The surface this binder covered was a stretch of beta sheet, edged by loops and part of a helix, on a NUDIX domain-containing protein from Candidatus Saccharibacteria. Isoleucines, prolines and tyrosines lay there among charged side chains. The binder, an 81-residue miniprotein, rested against it mainly through its second and third helices.

The target sequence: MQIKSPYYRVSVKAKINFNGKILLVKEDGKKWDLPGGGVEHYETIDEALKRELTEEIGVSDFIITSGPKVFKMIDRSANRPLIFIVYELKLDPTTKFHPSDNVEIGLFDPGKIQDTVSYSPGYSDYIRE

The starting binder: SLKIEVDLEYPEGFTEEDVEKLRDDPDYEVIKKKAKDLAESAFKRKGIEPSEENRKELTKRFFLAVAYAFIEALEELGELQ

Folding the sequences together gives this model.
């Protein structure tokens, strides 16, 4: 009998309204998505959120204002489930971003975002609001 | 009461018994662990030291939400009958 190795696919994401605009990231020229990423086995959800925001946009200070929300996702490349845990955050209005080399930051008016990830209609609608 | 409001999506009447079909999935224990982490994070964020009953209840709610999403994704992939 062959037993699959443990494989958990939990990502933590941040929905940030910064000075009236929605903050999104584009990694490696791909489609716009919320900042965040995979939760490692050794860290809590809070630790992963802080690590990902620090790595992607250089932000380590934030306040969670709402959440979590849980979204069903599919990792099409691995043909496995993904679970997105999304928190809404508040940042200091004077925050300066320092994206990593492979990350582009965008600030968008709600409802005017195009070329985003399309994992599911519920998630796609949520990130544009 | 839990003293914490969370917006978790799973059908009314969805219970831990419904997740028994995941018990052999290698990610089952990871899902359980992350549900516990989510509950602890929520209490910590609110500055609440929960009773054991409230800790178990919030952990259960996160477990059901994550498990439901995982089951739905597996069904979409055709990996669950």
């Amino acid at each position: 009998m062959q037993i699959k190795s443990p494989y958990y696919r939990v990502s933590v994401k941040a929905k940030i309204n910064f000075n009236g605009k929605i903050l999104l990231v584009k990694e490696d020229g791909k489609k716009w998505d919320l900042p965040g990423g995979g939760v490692e086995h050794y860290e809590t959800i809070d630790e992963a959120l802080k690590r990902e925001l620090t790595e992607e946009i250089g932000v380590s200070d934030f306040i969670i204002t709402s959440g979590p929300k849980v979204f069903k996702m599919i990792d099409r490349s691995a043909n496995r489930p993904l679970i997105f845990i999304v928190y809404e955050l508040k940042l200091d209005p004077t925050t300066k971003f320092h994206p990593s080399d492979n990350v582009e930051i965008g600030l968008f008016d709600p409802g005017k975002i195009q070329d985003t990830v399309s994992y599911s209609p519920g998630y796609s609608d949520y990130i544009r609001e | 009461s839990l003293k914490i409001e969370v917006d978790l999506e799973y059908p009314e009447g969805f219970t831990e018994e419904d997740v028994e079909k995941l018990r052999d999935d290698p990610d089952y224990e990871v899902i359980k662990k992350k549900a516990k982490d989510l509950a602890e994070s929520a209490f910590k964020r609110k500055g609440i030291e929960p009773s054991e009953e409230n800790r178990k209840e919030l952990t259960k709610r996160f477990f059901l939400a994550v498990a439901y999403a995982f089951i739905e994704a597996l069904e979409e992939l055709g990996e669950l009958q």

All structures and effects on binding were computed from modelled interfaces, and none was measured. Each design made one replacement in the working design, meaning the best sequence up to that point, and was compared with it.

The replacement p.Leu74Ile, in the binder's third helix, made predicted binding far weaker. Leu74 had rested against the target's Pro81, and with isoleucine the binder could not be placed reliably. The two side chains are the same size, but isoleucine branches next to the backbone, which may have suited both the helix and the fit against proline less well.

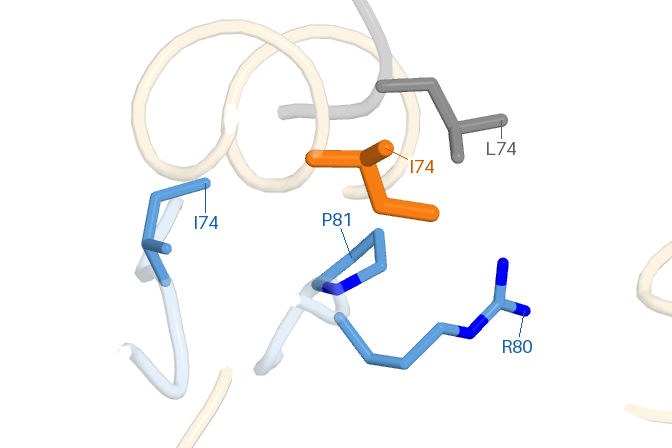
The p.Leu74Ile site with target Ile74, Arg80 and Pro81, showing the old side chain in gray, the new one in orange and target residues in blue. In every panel, a dashed line is a polar contact in that particular model; the text goes by what most predictions agree on, which may be fewer bonds.

With p.Glu79Asp, near the end of the same helix, the modelled interface deteriorated sharply. Glu79 had formed a salt bridge with the target's Arg80. Aspartate keeps the charge but is one carbon shorter, so lost reach was a plausible cause, although the variant gave no dependable arrangement in which to check.

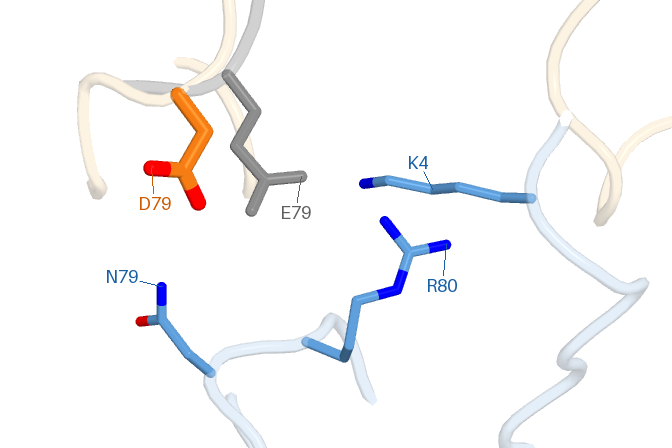
The p.Glu79Asp site with target Lys4, Asn79 and Arg80.

In the second helix, p.Asp27Ile led to much weaker predicted binding. Asp27 had leaned on the target's Tyr7, hydrogen-bonded to its backbone and paired with the charge of target Arg80. Isoleucine can supply neither polar interaction, which probably contributed to the binder's position becoming uncertain.

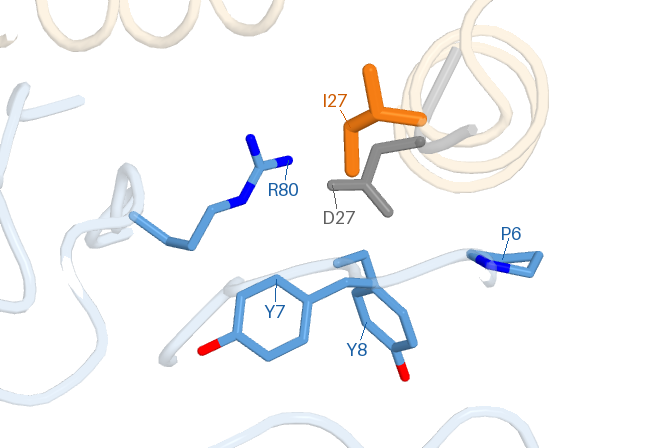
The p.Asp27Ile site with target Pro6, Tyr7, Tyr8 and Arg80.

The design with p.Phe70Tyr, in the third helix, improved the modelled interface greatly. Phe70 had lain against the target's Pro81 and Ile83. Tyrosine kept the Pro81 contact, gave up the one with Ile83 and made a hydrogen bond to target Arg80. An aromatic ring tipped with a hydroxyl seemed well suited to a spot where nonpolar surface met a charged loop residue. This became the working design.

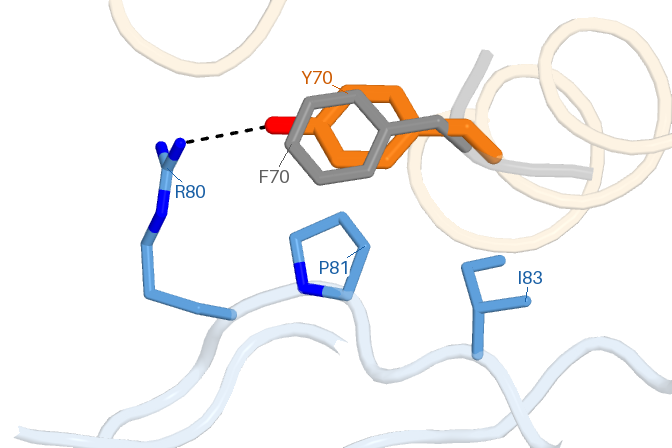
The p.Phe70Tyr site with target Arg80, Pro81 and Ile83.

Next door, p.Ala69Glu weakened predicted binding severely. Ala69 had sat against the target's Lys72, so a salt bridge might have been expected from glutamate, yet no trustworthy complex emerged. A likely explanation was that the helix ran too close to the sheet here to admit a longer side chain.

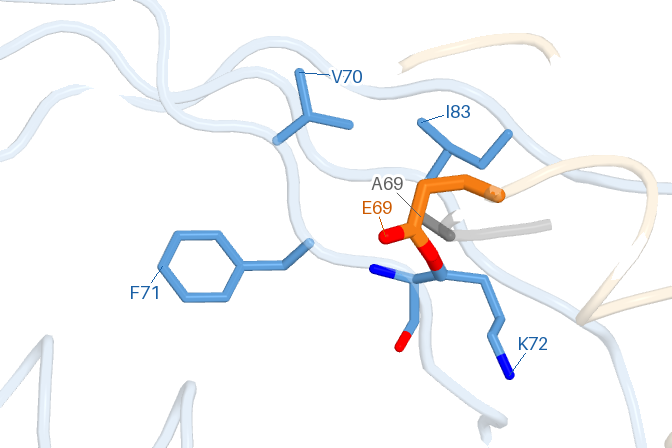
The p.Ala69Glu site with target Val70, Phe71, Lys72 and Ile83.

After p.Phe63Leu, also in the third helix, predicted binding was stronger. Neither phenylalanine nor leucine made a consistent contact with the target, so the contacts did not explain the gain. The smaller side chain may have altered the binder's own packing. Leu63 joined Tyr70 in the working design.

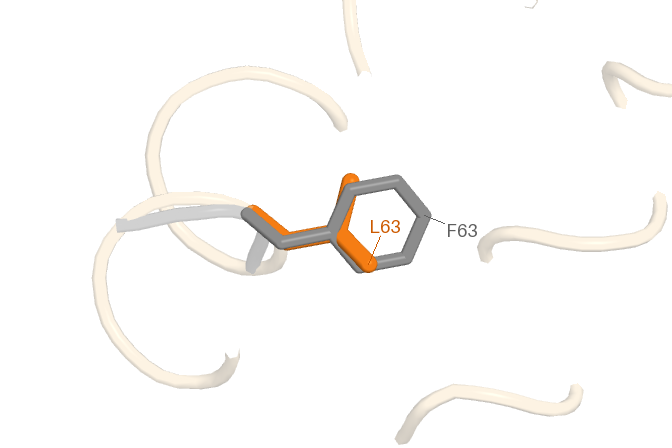
The p.Phe63Leu site, with no target residue near enough to be drawn.

The replacement p.Glu72Trp caused a large deterioration in the modelled interface. The binder's Glu72, on the third helix, had lain alongside the target's Lys72, and with tryptophan there was no convincing placement of the binder. A bulky, neutral ring was presumably a poorer neighbour for lysine than a flexible, acidic side chain.

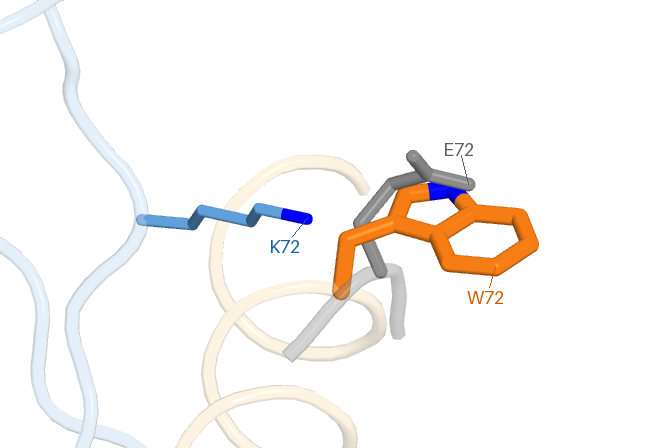
The p.Glu72Trp site with target Lys72.

Predicted binding was also far weaker with p.Ala69Tyr. Where alanine had tucked its methyl group against the target's Lys72, tyrosine left the arrangement of the two proteins unresolved. An acidic side chain and an aromatic one had now fared alike here, pointing to size as the shared problem.

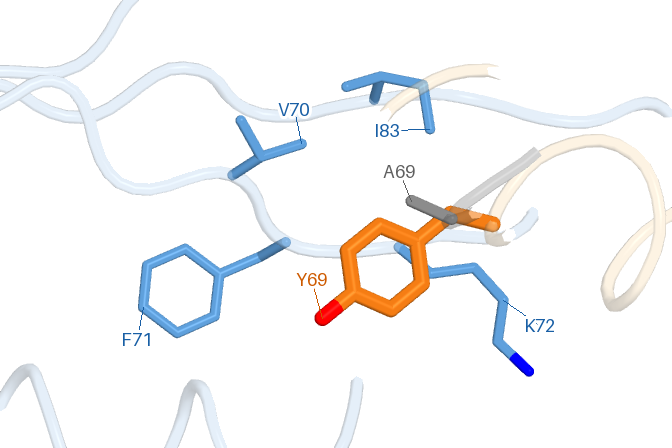
The p.Ala69Tyr site with target Val70, Phe71, Lys72 and Ile83.

On the second helix, p.Asp37Leu made the modelled interface much worse. Asp37 had nestled against the target's Thr44 and Ile45 and hydrogen-bonded to the Ile45 backbone. Leucine, whose side chain cannot make that bond, only grazed target Glu43 and Ile45. Elsewhere, binder Lys34 lost its hydrogen bond to the target's Glu43 backbone, and binder Val66 lost contact with target Ile83. A salt bridge gained between binder Asp7 and target Lys69 evidently did not compensate.

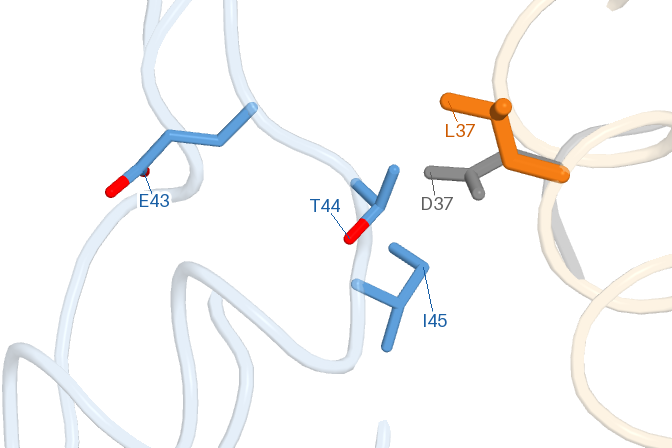
The p.Asp37Leu site with target Glu43, Thr44 and Ile45.

With p.Val30Gly, on the same helix, the modelled interface improved. Val30 had only brushed the target's Arg9 and His41, whereas glycine used its backbone to hydrogen-bond to target Tyr8. Binder Asp27 traded a contact with target Arg9 for one with Tyr7 and a hydrogen bond to the Tyr8 backbone, and binder Asp7 gained a salt bridge to target Lys69. Binder Lys34, however, lost its contact with target Val10 and its bond to the Glu43 backbone.

Glycine usually costs a helix some stability, but removing the side chain may have let this one settle closer to the target's loop. Gly30 was carried forward with Leu63 and Tyr70.

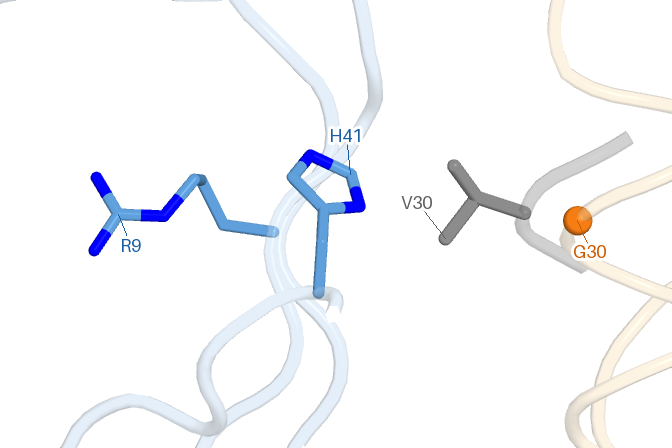
The p.Val30Gly site with target Arg9 and His41.

The design carrying p.Asp37Trp was predicted to bind far more weakly. Tryptophan still touched the target's Thr44, but it lost both the packing against Ile45 and the hydrogen bond to that residue's backbone. Binder Arg45 gained a salt bridge with target Asp46, apparently too little to make up for what aspartate had provided.

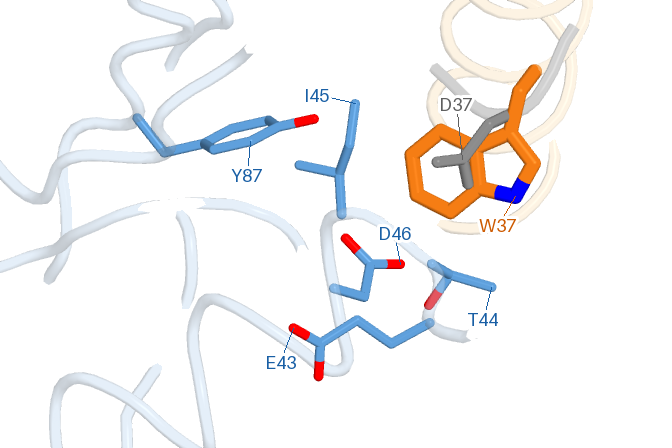
The p.Asp37Trp site with target Glu43, Thr44, Ile45, Asp46 and Tyr87.

The modelled interface deteriorated heavily with p.Tyr70Ile. In the working design, Tyr70 now lay against the target's Tyr8 and Pro81, no longer showing its earlier hydrogen bond to Arg80. With isoleucine, the binder had no well-defined position. A short, branched side chain probably could not span those two target rings as tyrosine had.

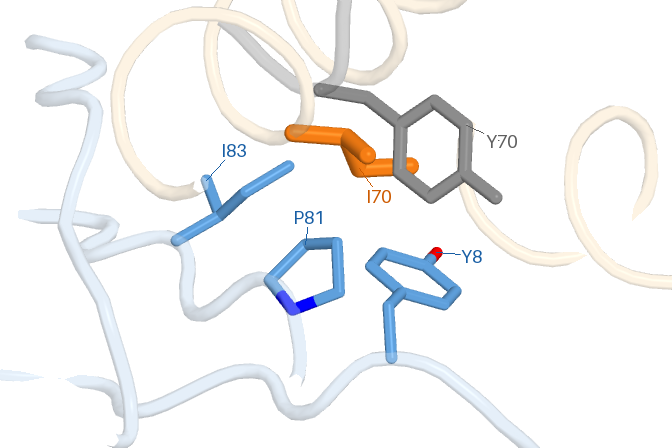
The p.Tyr70Ile site with target Tyr8, Pro81 and Ile83.

In the second helix, p.Ile31Leu left predicted binding essentially unchanged. Both side chains rested on the target's Tyr8, suggesting that this contact could accept either hydrophobic shape. The working design kept Ile31.

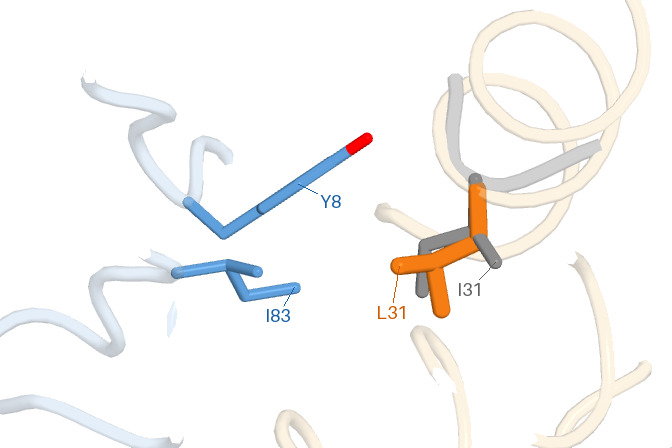
The p.Ile31Leu site with target Tyr8 and Ile83.

The replacement p.Ala73Asp, in the third helix, brought a steep fall in predicted binding. Ala73 had fitted against the target's Lys72 and Pro81, and the variant could not be positioned with any certainty. Despite the nearby lysine, aspartate probably introduced bulk and a partly buried charge into a tight space.

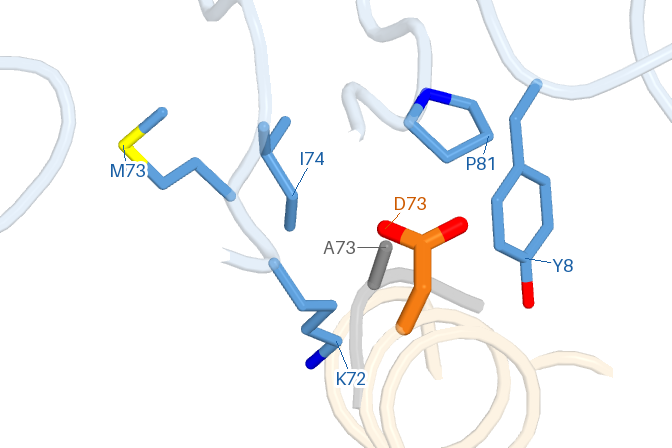
The p.Ala73Asp site with target Tyr8, Lys72, Met73, Ile74 and Pro81.

With p.Asp27Leu, predicted binding became much weaker. By this stage Asp27 touched the target's Tyr7 and Tyr8 and hydrogen-bonded to the Tyr8 backbone. Leucine, like isoleucine before it, yielded no reliable complex. Since leucine is comfortable in helices, the common cause seemed to be the loss of a polar group that could engage the target's backbone.

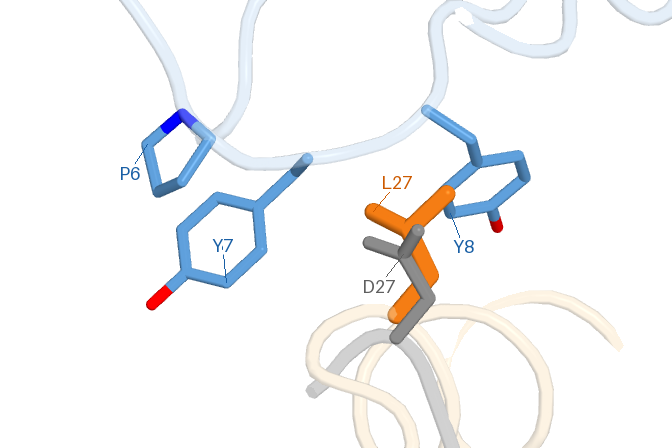
The p.Asp27Leu site with target Pro6, Tyr7 and Tyr8.

The modelled interface deteriorated with p.Asp37His, though less than with leucine or tryptophan at that position. Histidine preserved the packing against the target's Thr44 and Ile45 but lacked the backbone hydrogen bond. Contacts also appeared between binder Lys34 and target Ile45, and between binder Val66 and target Val70. The packing may have softened the loss, but all three replacements of Asp37 gave up the same bond and all fared worse.

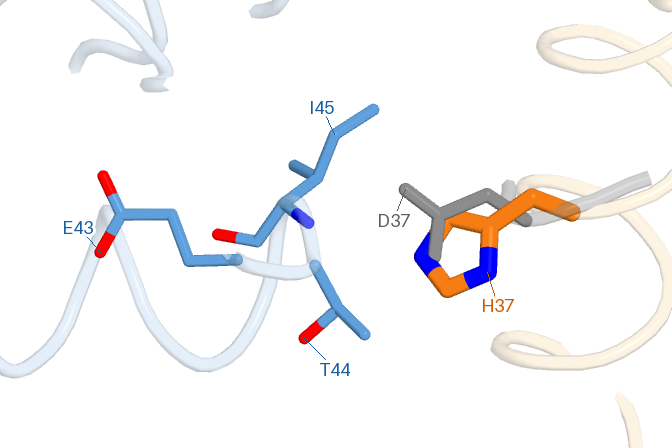
The p.Asp37His site with target Glu43, Thr44 and Ile45.

At the tip of the third helix, p.Leu80Phe made no appreciable difference to predicted binding. Leu80 had only skimmed the target's Arg76, and phenylalanine found no lasting contact, as might be expected at the fringe of an interface. Leu80 stayed.

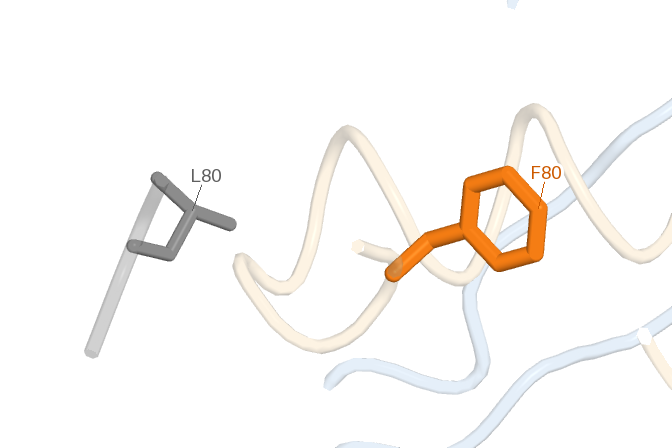
The p.Leu80Phe site, with no target residue near enough to be drawn.

The best design overall combined p.Val30Gly, p.Phe63Leu and p.Phe70Tyr. Its predicted binding was far stronger than that of the starting binder, and its interface was modelled with confidence.

Its sequence: SLKIEVDLEYPEGFTEEDVEKLRDDPDYEGIKKKAKDLAESAFKRKGIEPSEENRKELTKRFLLAVAYAYIEALEELGELQ

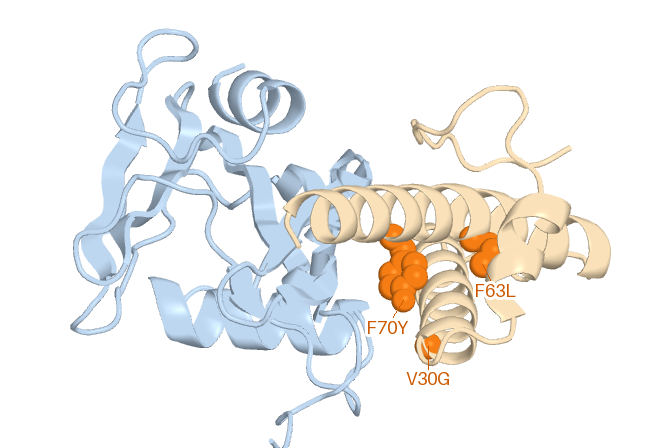
The whole final complex, with the target in pale blue, the binder in pale orange and the side chains that differ from the start as orange spheres.

Taken together, the predictions favored a second helix that hydrogen-bonded to the target's backbone. Aspartate did this at binder positions 27 and 37, reaching target Tyr8 and Ile45 respectively. Glycine was preferred to valine at position 30, and either isoleucine or leucine served at 31. Binder Leu38 against target Ile45 and Ile85, and binder Ser41 bonded to target Asp46, extended this side of the interface, although neither was varied.

On the third helix, the predictions favored small alanines at 69 and 73, tyrosine at 70 against target Tyr8 and Pro81, glutamate at 72 beside target Lys72, and leucine at 74 on Pro81. Leucine also did better than phenylalanine at 63, away from the target. Binder Glu76, paired with target Lys72 and Arg76, and binder Leu77, covering the loop around target Arg80, contributed further contacts but went untested.

The changes to avoid in these models were replacing the backbone-binding aspartates with hydrophobic or aromatic residues, enlarging the close-fitting alanines even to offer a complementary charge, putting isoleucine at 70 or 74 or tryptophan at 72, and, at least in the starting binder, shortening Glu79.